The target was the MRG domain of chromatin modification-related protein EAF3 from Kluyveromyces lactis.

Target sequence: SHPKIHIKVPISLRSVLVDDWENVTKDRKLVQLPSERPIEHILSQFYADTSNSTSSVVEQAQLSEFLQGIKLYFNLSLGKLLLYRLERIQYAELLKAHSEKQYTEIYGIIHLLRLVTLLPEMMESSNVDDQTAKILVKQCDILLEWIAINIARKNFPVDPYINTSSQYEGVAL

Starting minibinder: MSKYTREEVEEFIRNVGRKEVARFVVGDDDVDFTDEEAEELLEEFLDDPELVEAFFRRWRGED

Modelled complex:
């Protein structure tokens, strides 16, 4: 049978995801972008916090490989899988305005959380072996706990949700 | 009397994952589903406003 790929999202982050969805779909708001704390910076901080002097060279390499995989998945999947309908025009405008940047240099913690939450379905649809899946699940759990702690401690600048105009809504929806 | 439209709920599920919702409907976090099974449970979920509201209460930690 399939290995069970189930990432347990901490309850505080589940609330963030529901609030995010309500802001964008029900309240017609958008996260202000480019982010004050892009995904690149968040993951660099996670690496620094996690790969201290007690980590072996092998463990540091595995962590680095995991984080490069997260960035790759984010950059490949953002436009296809991670955006609500209202966000599509914003995405297109950012592509034009920041064509020299990766999406991980533009988007922040909210969109990163959408990726990590969706990873189990992405891994099940790919041909990932059992041992690799188990390692990835453990690394995702560690990342999500770290994120939950840092949000609770207010260690990230919060990108505000901003109202959209009727004109924007009319084109986007 | 659902405060969410079907379209709004479908957008959330696309982000969260269909199998997460299927596990909620069944009431078992350890069950795995085929894609077909998950789609059937999702359709049942979307047709039940009280179940939709219960899902969001659970996700927010309000139950």

Every structure and effect described here was predicted by computer, not measured.

## Mutant 1: R23H

Binder R23, in helix 2, rested against target H6. The R23H variant, set against the starting design, was predicted to be an equivalent binder and was not kept. Histidine only grazed H6, suggesting that this packing contributed little.

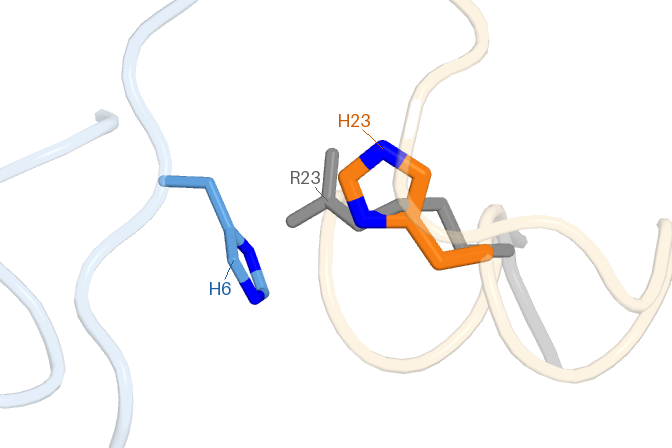
R23H beside target H6, with the old side chain gray, the new one orange and the target blue. Each close-up shows one of several predicted models, with close polar atoms joined by dashes; a bond that most other predictions lack is treated as absent in the text.

## Mutant 2: G17I/K19R/D29G

Binder loop residues G17 and D29 brushed target L118/E121 and H6, respectively. In helix 2, K19 formed a salt bridge with target E124 and a backbone hydrogen bond to E121. On this prediction, the edits weakened binding. The binder could not be placed reliably, leaving the cause unclear.

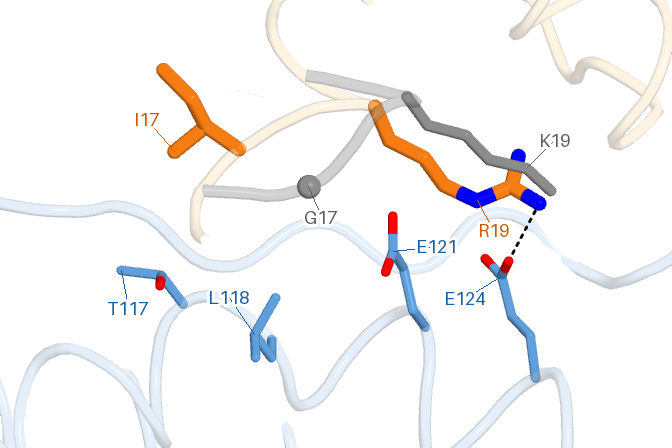
K19R and G17I near target T117, L118, E121 and E124.

## Mutant 3: E8Q/D32E/A54E

Binder E8, in helix 1, contacted target W21 and paired with K26. The binder's loop residue D32 lay near the like charge of target E124, while A54, in helix 4, had no lasting contact. With these edits, predicted binding rose sharply, and all three were carried forward.

Q8 kept the W21 contacts and hydrogen-bonded to the backbone of target T25, E32 lay against target K4, and E54 made no stable contact. The new amide bond or reduced repulsion may have helped, but no edit was tested alone.

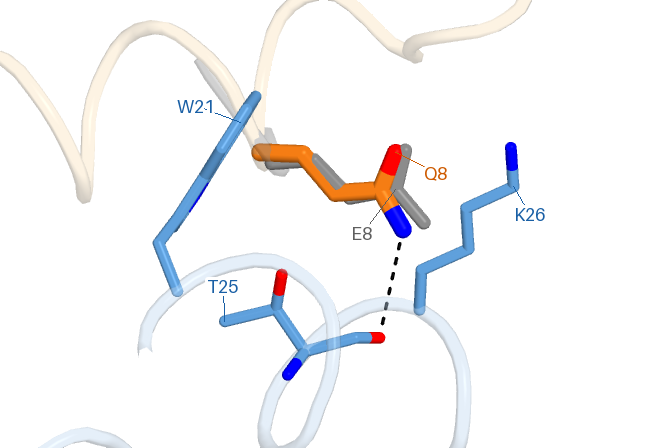
E8Q with target W21, T25 and K26.

## Mutant 4: D30Q

Binder loop residue D30 formed a salt bridge with target K4. The D30Q variant, set against the best design so far, was an equivalent binder in the prediction and was not kept. Q30 hydrogen-bonded to K4 while binder E32 took over the salt bridge, which probably compensated.

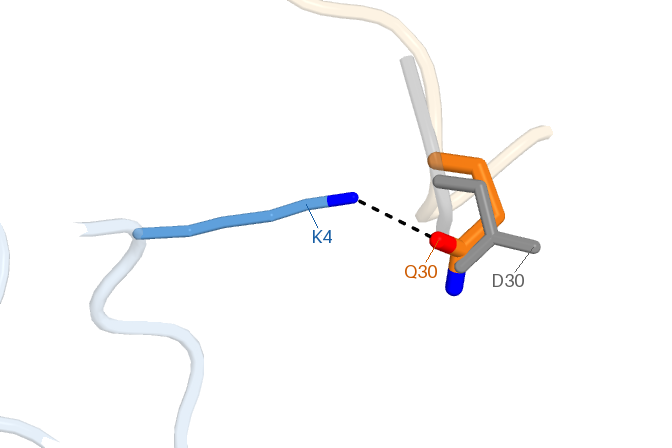
D30Q beside target K4.

## Mutant 5: F12W/E20S/W59Y

Binder F12 (helix 1) touched target V18 and W21, E20 (helix 2) touched target H6 and P120, and W59 (helix 4) touched target R14 and V18. On this prediction, the edits made binding far weaker. No dependable arrangement emerged. Resizing two aromatics around V18 may have spoiled the fit, though E20S could also have contributed.

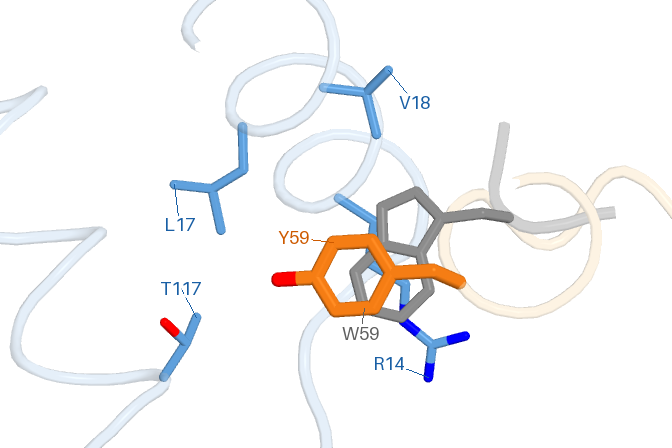
W59Y among target R14, L17, V18 and T117.

## Mutant 6: D29Q

Binder D29 skimmed target H6 from a loop. With D29Q, predicted binding stayed put, and the edit was dropped. Q29 made a backbone hydrogen bond to H6, and binder R23 paired with target E124. Such polar contacts may only repay the cost of displacing water.

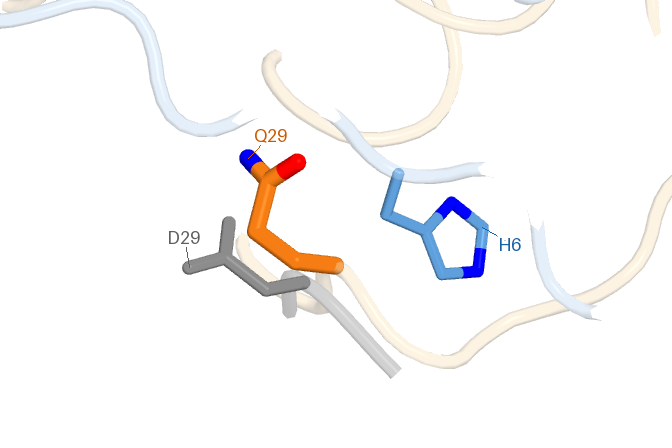
D29Q beside target H6.

## Mutant 7: V16F

Binder V16, in helix 1, sat against target T117. The V16F variant was predicted to be a far weaker binder than the best design so far. Phenylalanine reached target L17 as well as T117, but binder F12 lost target V18 and binder N15 lost target R114. The ring probably pushed its neighbours out of place.

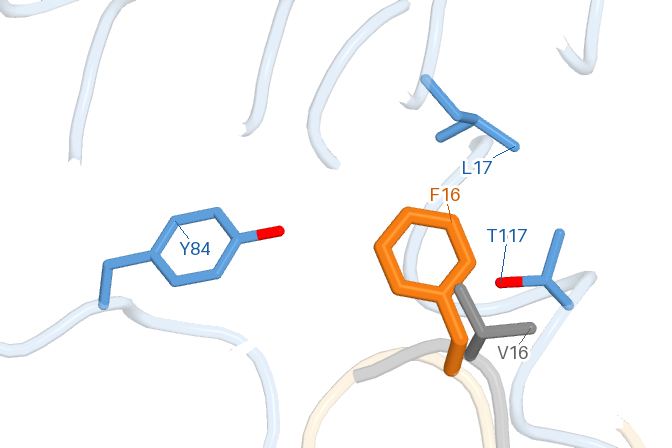
V16F with target L17, Y84 and T117.

## Mutant 8: K19N

Binder K19, in helix 2, lay along target E124 and formed a salt bridge with it. On this prediction, K19N made binding much weaker. Asparagine hardly reached E124, and binder V16 lost its packing against target T117. The position appeared to need length, positive charge or both.

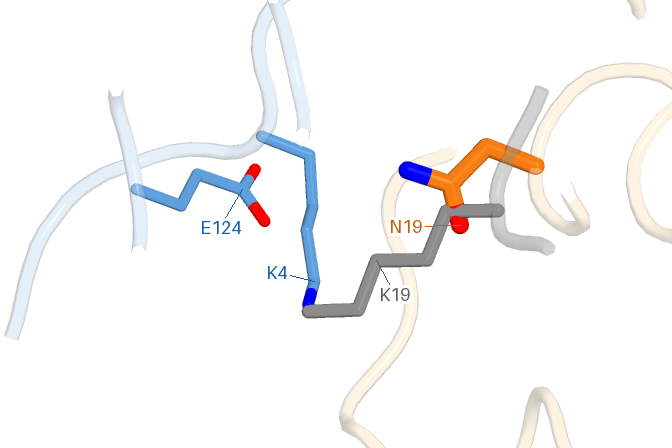
K19N near target K4 and E124.

## Mutant 9: R18H

Binder R18, in helix 2, held target E121 through a salt bridge and a backbone hydrogen bond. With R18H, expected binding held level, and arginine was retained. Histidine preserved the backbone bond and replaced the salt bridge with a hydrogen bond, apparently an adequate substitute.

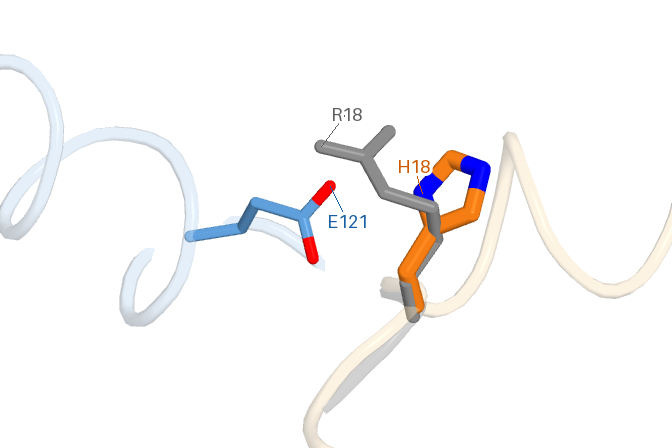
R18H beside target E121.

## Mutant 10: F24E

Binder F24, in helix 2, made only glancing contact with target R14. The F24E variant, set against the best design so far, was a slightly stronger predicted binder and was carried forward. Glutamate formed a salt bridge with R14, probably suiting that positive charge better, although binder W59 lost a backbone hydrogen bond to the same residue.

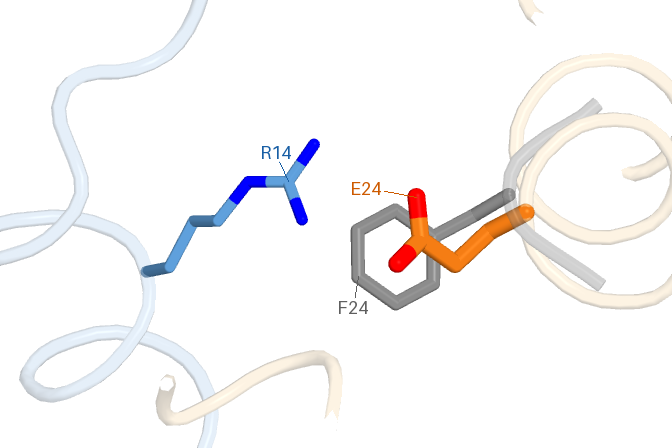
F24E beside target R14.

## Mutant 11: V16M

Binder V16 still rested on target T117. On this prediction, V16M weakened binding. Methionine packed against target L17 instead. As with phenylalanine, a larger side chain seemed a poorer fit than compact, branched valine.

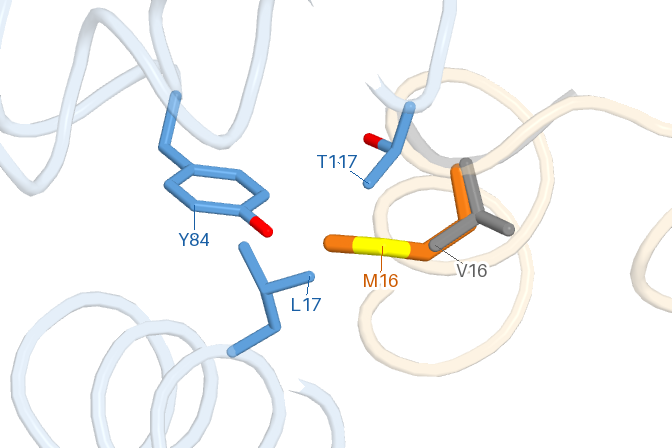
V16M with target L17, Y84 and T117.

## Mutant 12: Y4V/K19R/D30W

Binder loop residue Y4 lay against target W21 and E22, hydrogen-bonding to the latter. Binder K19 and D30 paired with target E124 and K4, respectively. With these edits, predicted binding went down.

V4 kept only W21, and W30 traded its salt bridge for packing against target K4 and H6. R19 kept E124 and spread across target K4, I5, P120 and E121. The lost polar bonds may have outweighed the added contacts.

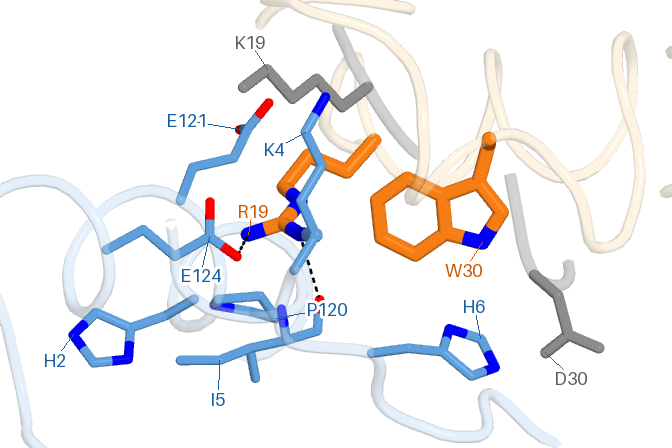
K19R and D30W with target K4, I5, H6, P120, E121 and E124.

## Mutant 13: K3G/K19R/W59Y

Binder loop residue K3 sat near the like charge of target K26, and K19 paired with target E124. Binder W59 covered target R14 and V18 and hydrogen-bonded to the R14 backbone. The variant was modelled as equivalent in binding to the best design so far and was not kept.

Glycine removed the charge, R19 preserved the salt bridge, and Y59 kept the packing without the hydrogen bond. K19R and W59Y therefore seemed tolerable here, although opposing effects could have cancelled.

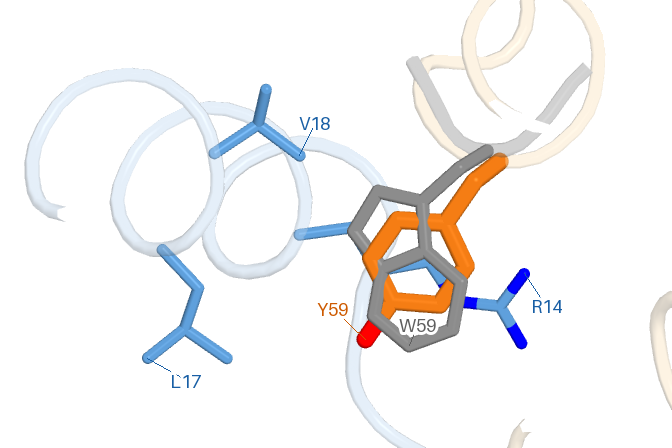
W59Y with target R14, L17 and V18.

## Mutant 14: Y4R/V9I/F12V

Binder Y4 and F12 both leaned on target W21, also touching E22 and V18, respectively. Binder V9, in helix 1, just grazed W21. On this prediction, the edits made binding far weaker. The complex was too uncertain to assign contacts, but removing two aromatic rings from around W21 was a plausible cause.

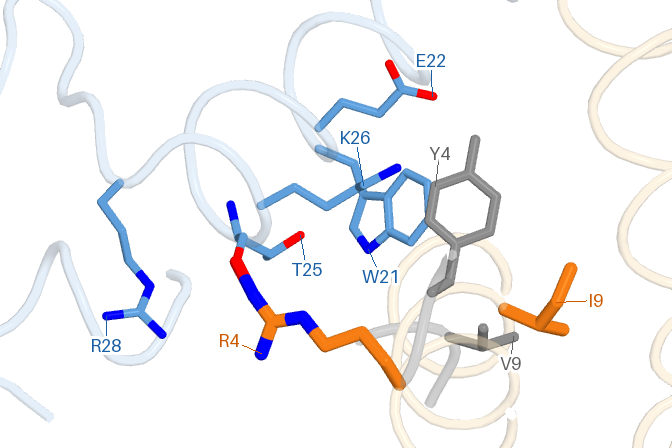
Y4R and V9I near target W21, E22, T25, K26 and R28.

## Mutant 15: K3N/V16L/R60M

Binder K3 lay near target K26, and V16 touched target T117. In binder helix 4, R60 rested on target V18 and formed salt bridges with D19 and E22. With these edits, predicted binding fell steeply, and the binder's placement was unreliable. Both the loss of arginine's charge and the enlargement of position 16 were possible reasons.

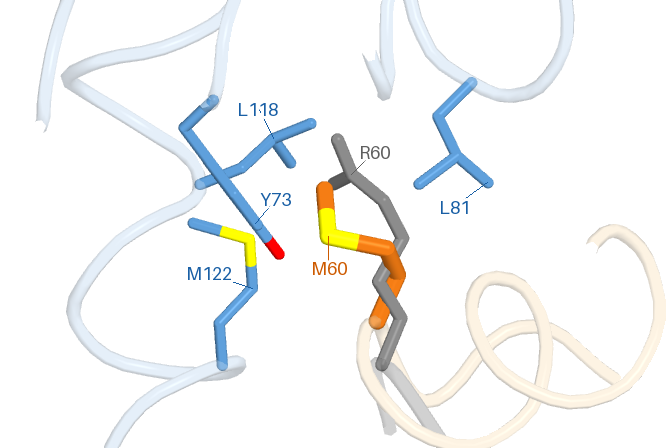
R60M with target Y73, L81, L118 and M122, the old binder laid onto the new pose.

## Mutant 16: N15A/K19R/R23D

Binder N15, in helix 1, packed against target Y84, while K19 paired with target E124 and R23 brushed target H6. The variant, set against the best design so far, was predicted to be a far weaker binder. No trustworthy contacts were available to explain this. Since K19R had been tolerated in mutant 13, N15A or the charge reversal at 23 seemed likelier causes.

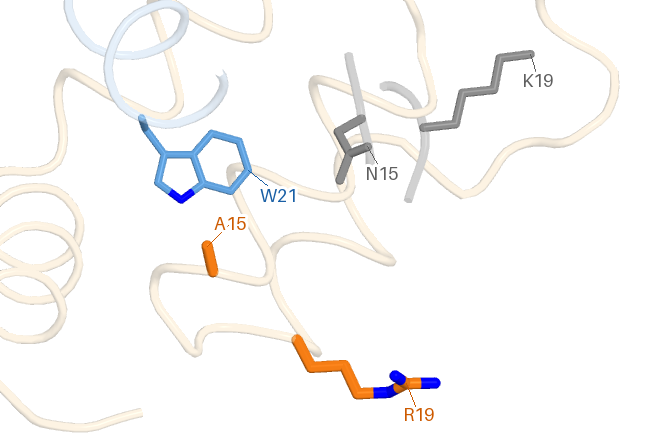
N15A and K19R with target W21, the old binder laid onto the new pose.

## Mutant 17: E20Q

Binder E20, in helix 2, now only skimmed target H6. On this prediction, E20Q strengthened binding, and it was carried forward. Q20 hydrogen-bonded to the backbone of target T117, and binder E32 gained a hydrogen bond to H6. Unlike charged glutamate, an amide can donate to a backbone carbonyl, which may explain the gain.

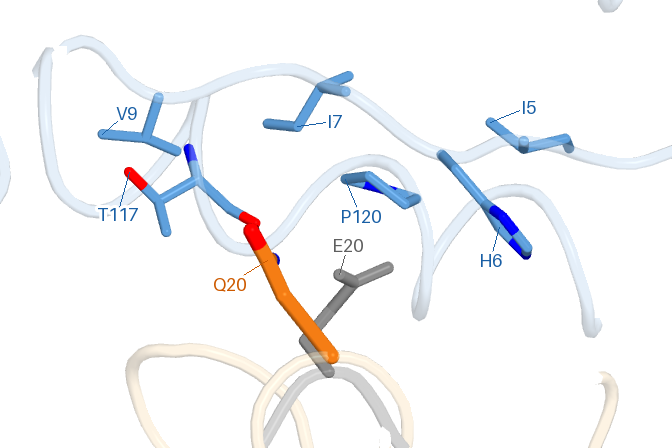
E20Q among target I5, H6, I7, V9, T117 and P120.

## Mutant 18: E11R

Binder E11, in helix 1, lay against target Y84. With E11R, predicted binding dipped slightly. Arginine kept that contact and added packing against target R85, but bringing two positive charges together probably cost more than it gained.

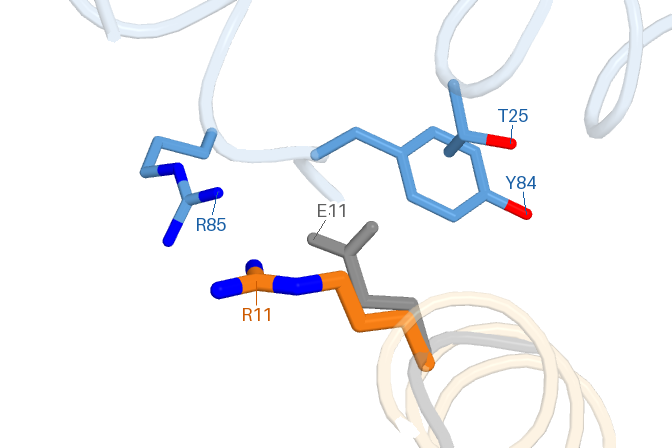
E11R with target T25, Y84 and R85.

## The resulting design

The best design overall was mutant 17, carrying E8Q/E20Q/F24E/D32E/A54E. It was predicted to bind far better than the starting design, with a confidently modelled interface.

Final sequence: MSKYTREQVEEFIRNVGRKQVAREVVGDDDVEFTDEEAEELLEEFLDDPELVEEFFRRWRGED

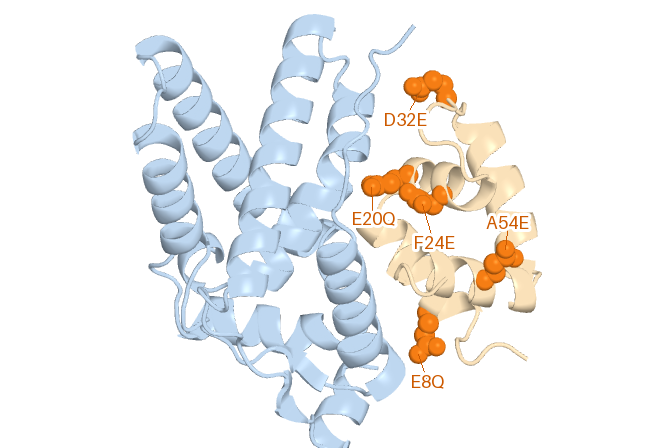
The whole final complex, with the target pale blue, the binder pale orange and side chains changed from the start as orange spheres.

## What the predictions favored

The predictions favored aromatic cover for target V18 and W21, supplied by binder Y4, F12, F56 and W59, though none was tested alone. Single edits gave clearer support for compact valine at binder position 16, against target T117, and a long positive side chain at 19, facing target E124.

Amides appeared to suit the target backbone: binder Q20 bonded to T117, and Q8, introduced with other edits, bonded to T25. Complementary charges completed the interface, with binder E24 slightly favored opposite target R14, and binder R60 pairing with target D19 and E22. At binder positions 18 and 30, a hydrogen-bonding side chain did about as well as a charged one.

The predictions argued against enlarging binder position 16, putting a short neutral residue at 19 and, more mildly, placing positive charge near target R85. Combinations that replaced binder Y4, F12, N15 or R60 were also disfavored.